The target was exopolyphosphatase from Enterobacteriaceae.

Target sequence: MPIHDKSPRPQEFAAVDLGSNSFHMVIARVVDGAMQIIGRLKQRVHLADGLGPDNMLSEEAMTRGLNCLSLFAERLQGFSPASVCIVGTHTLRQALNATDFLKRAEKVIPYPIEIISGNEEARLIFMGVEHTQPEKRSQTGY

Starting minibinder sequence: MKKEEERKEKQKRLKRKLKEYLLFVIYALWHADDNGDGDKRIYERVVRFASEMLKEFLKELRKE

Structure prediction before any mutation:
Amino acid sequence: MPIHDKSPRPQEFAAVDLGSNSFHMVIARVVDGAMQIIGRLKQRVHLADGLGPDNMLSEEAMTRGLNCLSLFAERLQGFSPASVCIVGTHTLRQALNATDFLKRAEKVIPYPIEIISGNEEARLIFMGVEHTQPEKRSQTGY
Amino acid sequence: MKKEEERKEKQKRLKRKLKEYLLFVIYALWHADDNGDGDKRIYERVVRFASEMLKEFLKELRKE
Repeated sequence: MPIHDKSPRPQEFAAVDLGSNSFHMVIARVVDGAMQIIGRLKQRVHLADGLGPDNMLSEEAMTRGLNCLSLFAERLQGFSPASVCIVGTHTLRQALNATDFLKRAEKVIPYPIEIISGNEEARLIFMGVEHTQPEKRSQTGY
Repeated sequence: MKKEEERKEKQKRLKRKLKEYLLFVIYALWHADDNGDGDKRIYERVVRFASEMLKEFLKELRKE
């Protein structure tokens, strides 16, 4: 008898990027190692527009972000913390009051938010761009 | 005694790799959408690449 309940769910995983212009969420199902994208949500939150010259996020920008996270949280009902990854990027790295936003976010979406480094963000962006470029002919192409 | 520590380490590594692959998918699909290049071939390539990376990682994880 298992001591803890492991629901026989399909392996579903979610990643969320809290970007400067948009928040993105992708939900994927993994079956036998094959990944299928089963949901995508994108909201133009414009978080960076709320970053003042004092590097403080405005209340209005925080509200836009929290409202978006609330929509994401509804879609993520039933996901375990091990299946959800949320990262914050450039604007949240810059904001001096980012911790205020993160504390409020914990009440809205029950998953940890990691703020990733600029180097890691750049690496992920470069990989994505490289794999979506239209194919160019080989230099020797015929 | 050490079994629980090994499980936690395995879980952390799996979570990290899943994070990387899903974020890669987000950025790849975002780039395709921004360029008006949402055709099915680019979507299929991104998903196939991420799936192949995940399969390889899962094979390595099972060996441990």

All structures and binding outcomes described here were computed, and none was checked by experiment.

## Mutant 1: L22Q

As far as binding the target went, L22Q was predicted to be detrimental. It placed a polar amide in the binder's first helix where there had been a hydrophobic leucine. Neither the mutant nor the starting design, which served as the first template, could be positioned reliably on the target, so no particular contact accounted for the decline.

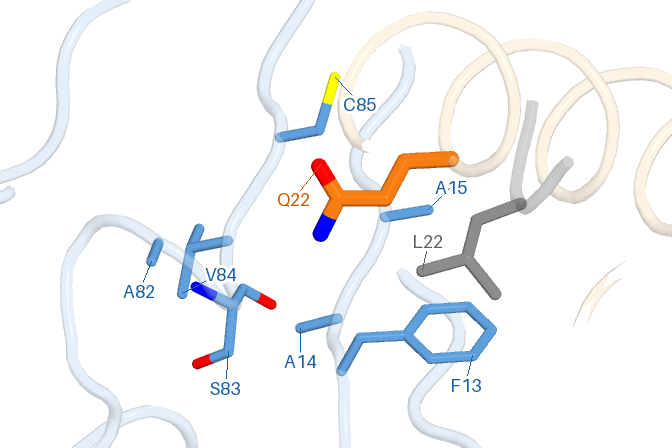
L22Q near target Phe13, Ala15 and Cys85, with the old side chain in gray, the new one in orange and target residues in blue. Here and below, any dashes link polar atoms that lie close in one sampled model; the text goes by what most predictions agree on, which may be fewer bonds.

## Mutant 2: L29I

The L29I substitution seemed to hurt predicted binding. Isoleucine branches closer to the backbone than leucine and suits a helix somewhat less well, which may have mattered in the first helix. The binding mode remained uncertain, however, and the substitution was dropped.

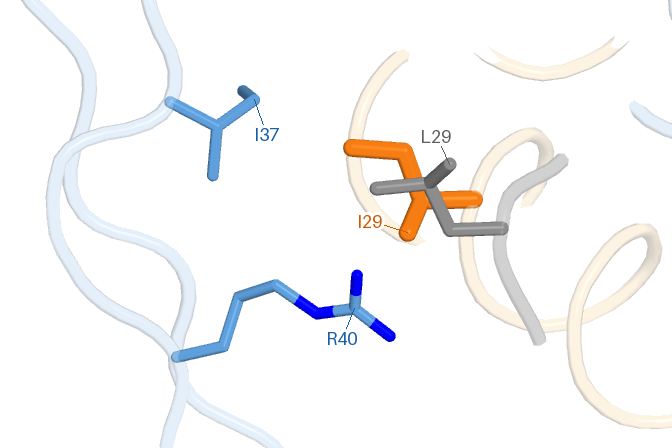
L29I beside target Ile37 and Arg40.

## Mutant 3: L18M+L23D

What L18M+L23D produced was weaker modelled binding. One leucine of the first helix became a flexible methionine and another a charged aspartate. Burying a carboxylate is generally costly, but with no dependable model of the complex, neither substitution could be singled out.

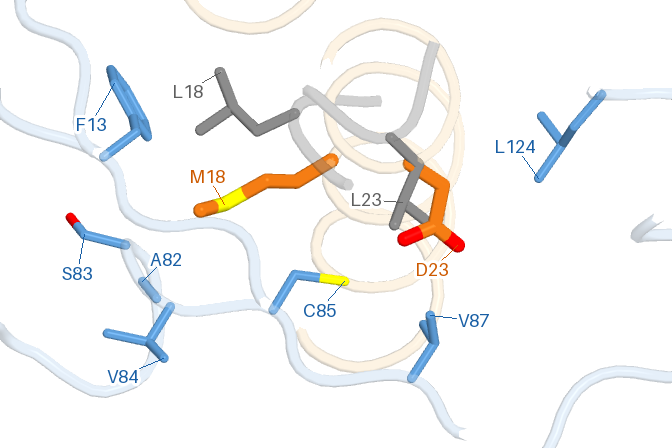
L18M+L23D with target Phe13, Cys85, Val87 and Leu124.

## Mutant 4: K15F+L23A

Relative to the template, K15F+L23A made the predicted interaction weaker. The pair exchanged a charge for an aromatic ring and trimmed a leucine side chain to a methyl group, both in the first helix. Again no reliable pose emerged, and the two effects could not be separated.

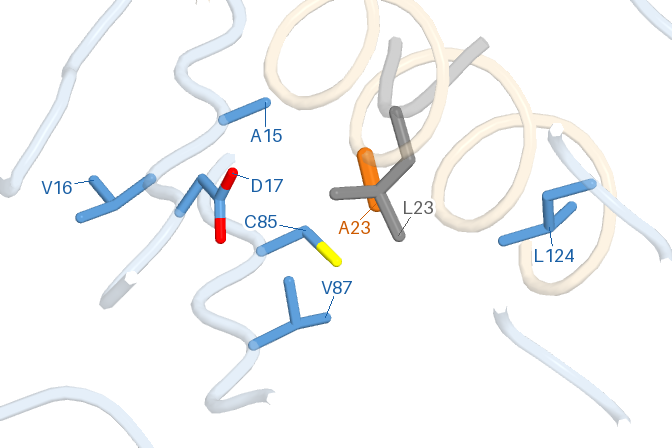
L23A with target Ala15, Cys85, Val87 and Leu124.

## Mutant 5: Y27L

The expected effect of Y27L on affinity was detrimental. Leucine kept this first-helix position hydrophobic but gave up tyrosine's ring and hydrogen-bonding hydroxyl. Without a settled pose, it was unclear which loss mattered. The starting design remained the template.

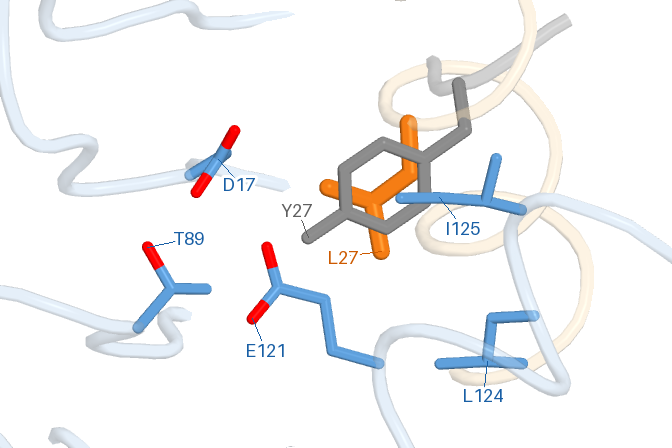
Y27L among target Asp17, Leu124 and Ile125.

## Mutant 6: K15I+L18I

When K15I+L18I was applied, predicted binding strengthened greatly. The binder now adopted a well-defined pose, with Ile15 and Ile18 of its first helix both resting against target Phe13, and Ile18 also reaching target Val30. These strand residues offered a nonpolar surface that plausibly suited aliphatic side chains better than a charged lysine. The gain belonged to the pair, since neither substitution had been made alone, and both were carried into the new template.

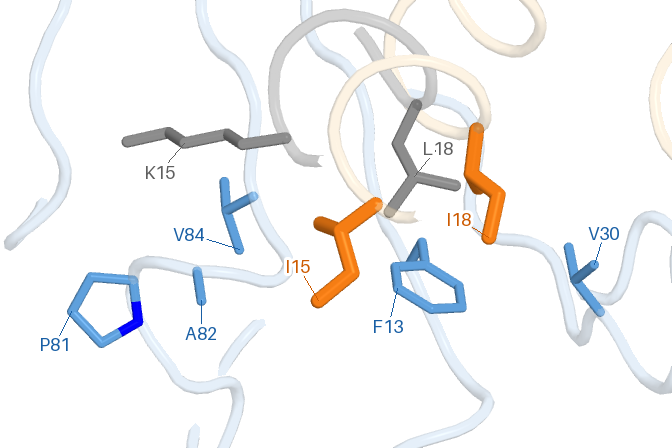
K15I+L18I against target Phe13 and Val30.

## Mutant 7: L54F

For binding to the target, L54F was computed to be detrimental. Leu54, in the binder's second helix, had lain against Gly33 in a target loop. Phenylalanine kept that contact and extended to target Val30 and Met35, and binder Tyr21 also met Met35. However, binder Ile18 lost Val30, while binder Leu22 and Val47 lost Met35. The larger ring apparently displaced neighbors that already covered this surface, and the template kept Leu54.

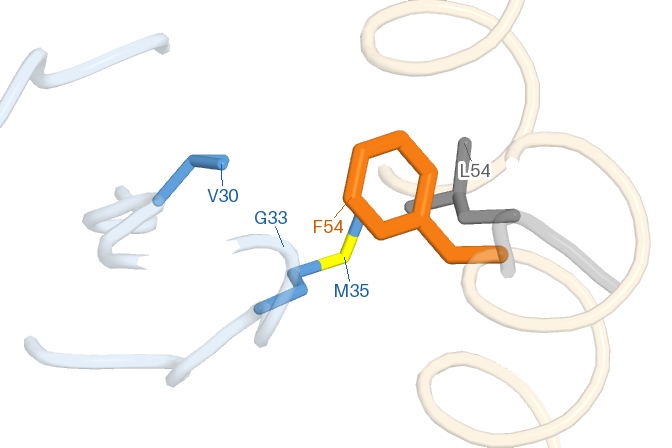
L54F beside target Val30, Gly33 and Met35.

## Mutant 8: L58D

L58D appeared to hurt binding in the model. Leu58, further along the second helix, had leaned on the target's loop residue Asp32, whereas aspartate made no lasting contact. The salt bridge from binder Arg62 to Asp32 also disappeared, as did the contact of binder Val47 with target Met35. Repulsion between the two carboxylates was a likely cause, and a new contact between binder Arg45 and target Thr132 did not compensate.

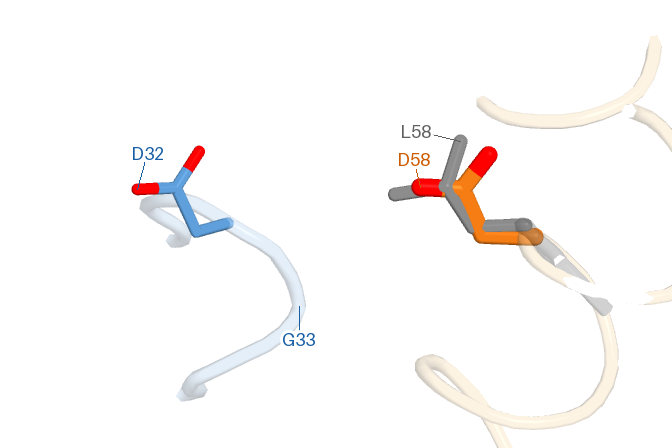
L58D next to target Asp32 and Gly33.

## Mutant 9: L54N

L54N produced much weaker predicted binding. Asparagine gave up leucine's contact with target Gly33 and touched target Met35 instead, while binder Val47 and Ala50 both lost hold of that methionine. A salt bridge gained between binder Asp33 and target Lys42 did not rescue the mutant. Together with L54F, this suggested that the position needed a moderately sized nonpolar side chain, since both replacements disturbed the packing around Met35 and the polar one cost more.

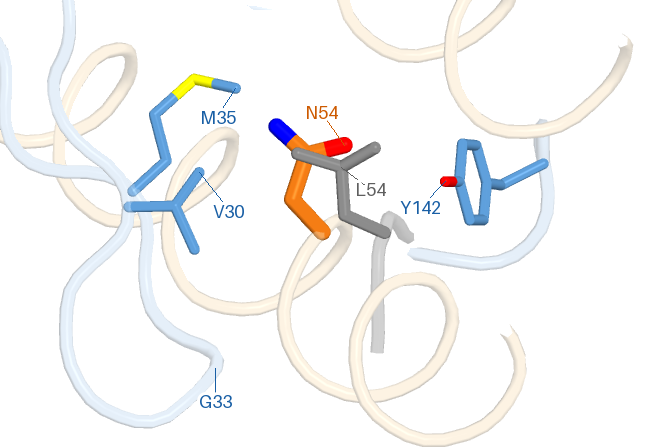
L54N with target Val30, Gly33 and Met35.

## Mutant 10: I26L

Compared with the template, I26L made the modelled interaction stronger. Both side chains, projecting from the first helix, touched the same target strand residues: Ala15, Val16, Asp17, His24 and Val26. Elsewhere, binder Arg45 gained a hydrogen bond to the backbone of target Thr132, binder Phe24 shifted from target Gly128 and His131 to Leu124, and binder Ser51 lost target Ala34. Leucine's shape or greater helix propensity may have seated the helix better, although its own contacts did not explain the gain. Leu26 entered the template.

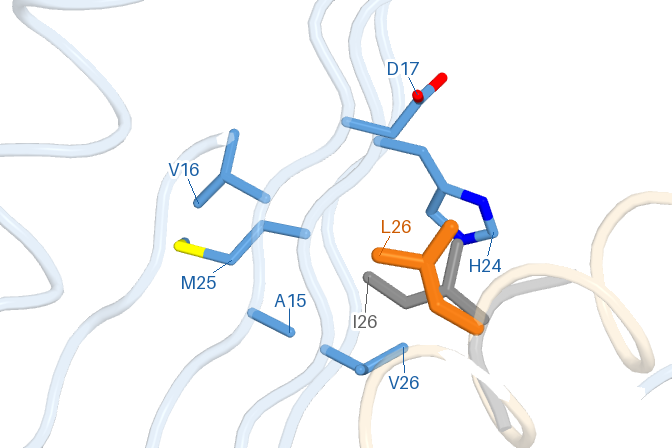
I26L against target Ala15, Val16, Asp17, His24 and Val26.

## Mutant 11: I15Q

No appreciable effect on affinity was expected from I15Q. Glutamine lay against target Phe13 as isoleucine had, and nearby binder Lys19 picked up target Ala82. Position 15 therefore did not seem to require a strictly hydrophobic residue, perhaps because glutamine's methylene groups could serve the same role. The template retained Ile15.

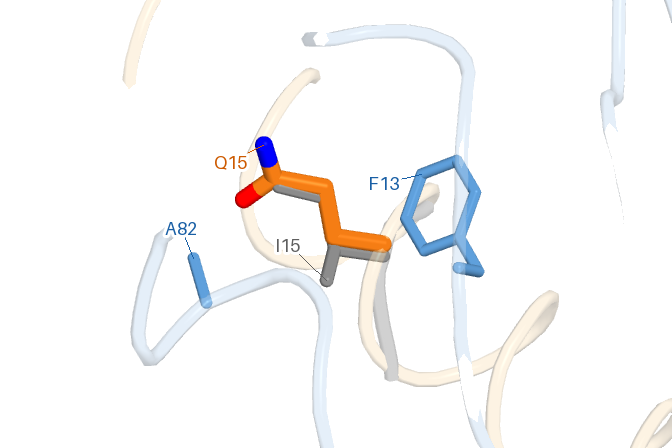
I15Q near target Phe13 and Ala82.

## Mutant 12: E20V+V25I

With E20V+V25I applied, computed binding weakened sharply. Glu20, in the first helix, had formed a salt bridge with Arg123 on a target helix, and valine found no steady partner. Ile25 kept valine's contact with target Ile37 and added Met35, but binder Leu23 and Phe24 both lost target Leu124. Removal of the charge pair may have loosened this side of the interface, though crowding by Ile25 could not be excluded. Neither substitution was kept.

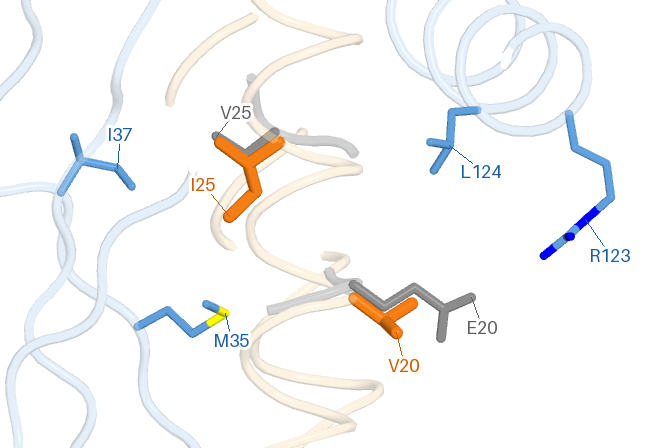
E20V+V25I with target Met35, Ile37, Arg123 and Leu124.

## Mutant 13: K55R

As far as predicted binding was concerned, K55R was neutral. Lys55, in the second helix, had touched target Gly33 and Ala34, while arginine touched only Gly33. Binder Lys19 gained target Ala82, and binder Val47 lost target Met35. Neither basic residue formed a salt bridge, which may explain why exchanging them mattered little. Lysine stayed.

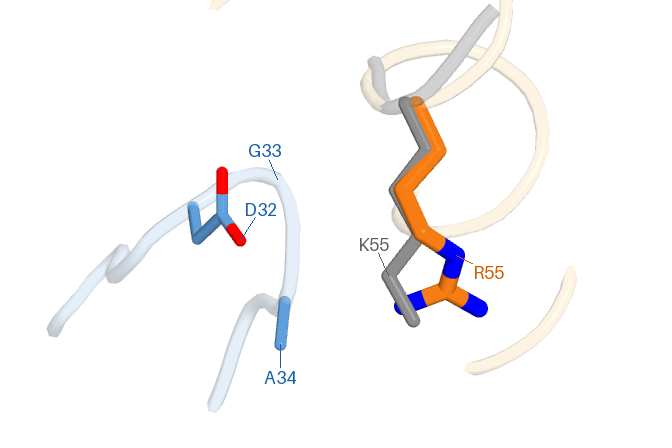
K55R beside target Asp32, Gly33 and Ala34.

## Mutant 14: V47L

V47L seemed to do little to modelled binding. Leucine covered target Met35 and Ile37 from the second helix just as valine had, while binder Ala50 lost its contact with Met35. This hydrophobic patch apparently accepted the extra carbon without rewarding it, and the template was left unchanged.

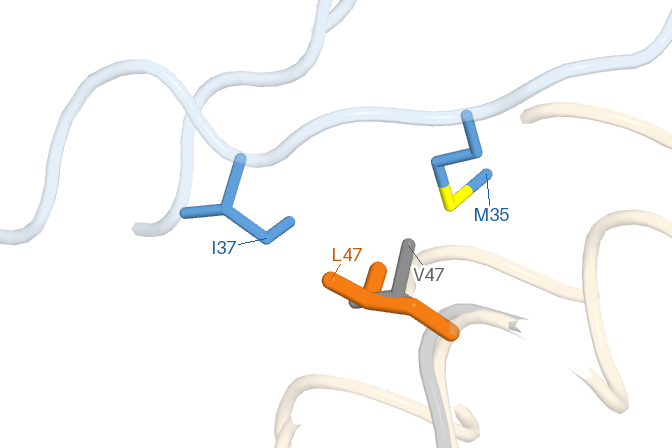
V47L against target Met35 and Ile37.

## Mutant 15: L29F

What L29F produced was tighter predicted binding. Leu29, in the first helix, had touched only target Arg40. Phenylalanine contacted both Arg40 and Ile37, and its backbone accepted a hydrogen bond from Arg40. Binder Val25 and Tyr43 lost Ile37, but binder Phe24 regained target Gly128 and binder Arg45 added a hydrogen bond to the backbone of target Gln133.

An aromatic face can lie favorably against both an arginine and an aliphatic side chain, so its broader reach was a plausible source of the gain. Isoleucine, tried earlier in the starting design, had offered no such reach. Phe29 was carried forward.

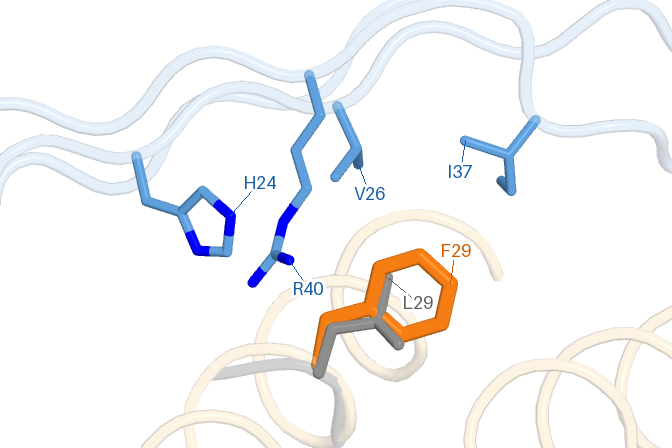
L29F with target His24, Val26, Ile37 and Arg40.

## Mutant 16: A32L

Relative to the template, A32L left the predicted interaction about as strong as before. Ala32, in the binder's first helix, had no persistent target contact. Leucine reached target Thr132, but binder Arg45 lost its hydrogen bond to that residue's backbone. The new packing and the lost bond may have offset each other, and alanine was retained.

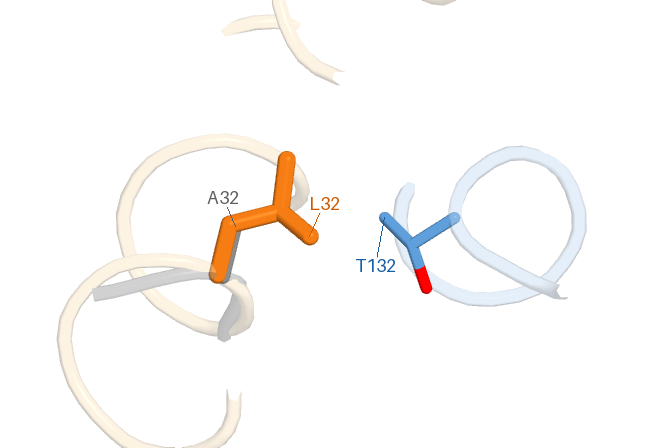
A32L next to target Thr132.

## Mutant 17: K55R

The expected effect of K55R, now made in the template containing Phe29, was again negligible. Arginine once more kept target Gly33 and lost Ala34, while binder Trp30 gained a contact with target Ser22. The repetition supported the view that either long basic side chain could lie along this loop. Lys55 remained.

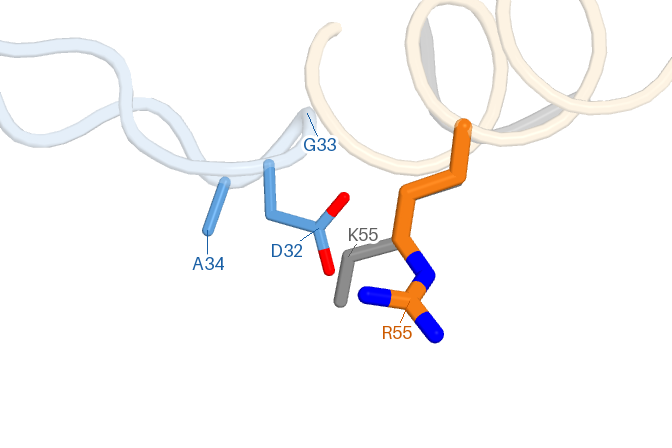
K55R with target Asp32, Gly33 and Ala34.

## Mutant 18: W30I+S51N

When W30I+S51N was applied, modelled binding persisted essentially unchanged. In the first helix, Trp30 had only grazed target His24, Arg40 and Lys42, whereas isoleucine settled against Asp17 and His24. In the second, Asn51 preserved serine's hydrogen bond to the backbone of target Met35 and added packing with Ala34 and Met35.

Against these gains, the salt bridge between binder Asp33 and target Lys42 was lost, along with the contacts of binder Lys19 with target Val84 and binder Phe24 with target Gly128. The changes may have balanced out, and neither substitution was adopted.

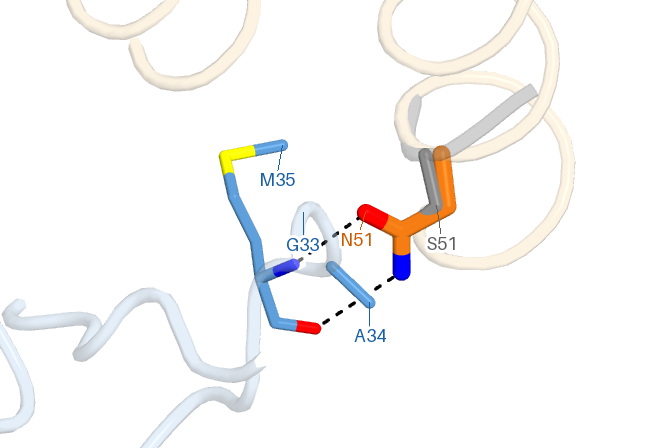
S51N beside target Gly33, Ala34 and Met35.

## The resulting design

The best design was mutant 15, carrying K15I+L18I+I26L+L29F. It had a confidently modelled interface and far better predicted binding than the starting design.

Final sequence: MKKEEERKEKQKRLIRKIKEYLLFVLYAFWHADDNGDGDKRIYERVVRFASEMLKEFLKELRKE

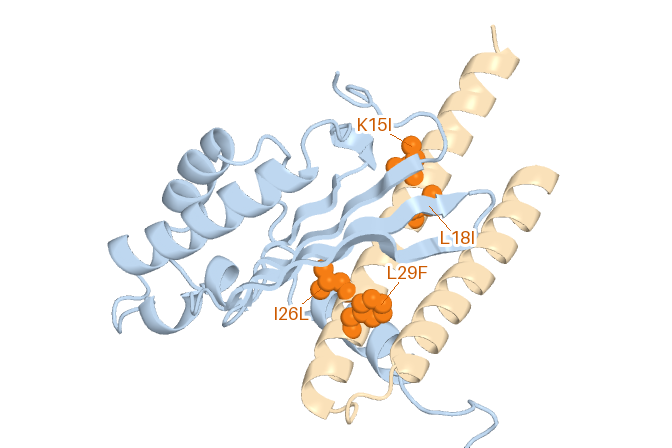
The whole final complex, with the target in pale blue, the binder in pale orange and the side chains that differ from the start as orange spheres.

## What the predictions favored

The predictions favored a first helix that laid nonpolar side chains across the target's strands. Binder Ile18 covered target Phe13 and Val30, next to a position 15 that accepted isoleucine or glutamine. Leucine was preferred to isoleucine at position 26, and an aromatic ring suited position 29, against target Ile37 and Arg40. Binder Leu22 and Leu23 made broad hydrophobic contacts, and Tyr27 hydrogen-bonded to target Asp17. Mutants replacing these residues had fared worse, though only before a pose was established, and Leu23 was never changed alone.

On the second helix, the models favored valine or leucine at position 47 over target Met35 and Ile37, a hydrogen bond from position 51 to the Met35 backbone, and leucines at 54 and 58 along the target's Asp32–Gly33 loop. Position 55 took lysine or arginine. Salt bridges joined binder Glu20 to target Arg123, binder Asp33 to target Arg40 and Lys42, and binder Arg62 to target Asp32, while binder Arg45 bonded to the backbone of target Thr132 and Gln133.

The predictions disfavored a bulky ring or a polar amide at binder position 54, an acid facing target Asp32, and the paired substitution that removed Glu20 and enlarged Val25. Added contacts were not enough in themselves, and often came at the expense of those a neighboring residue already made.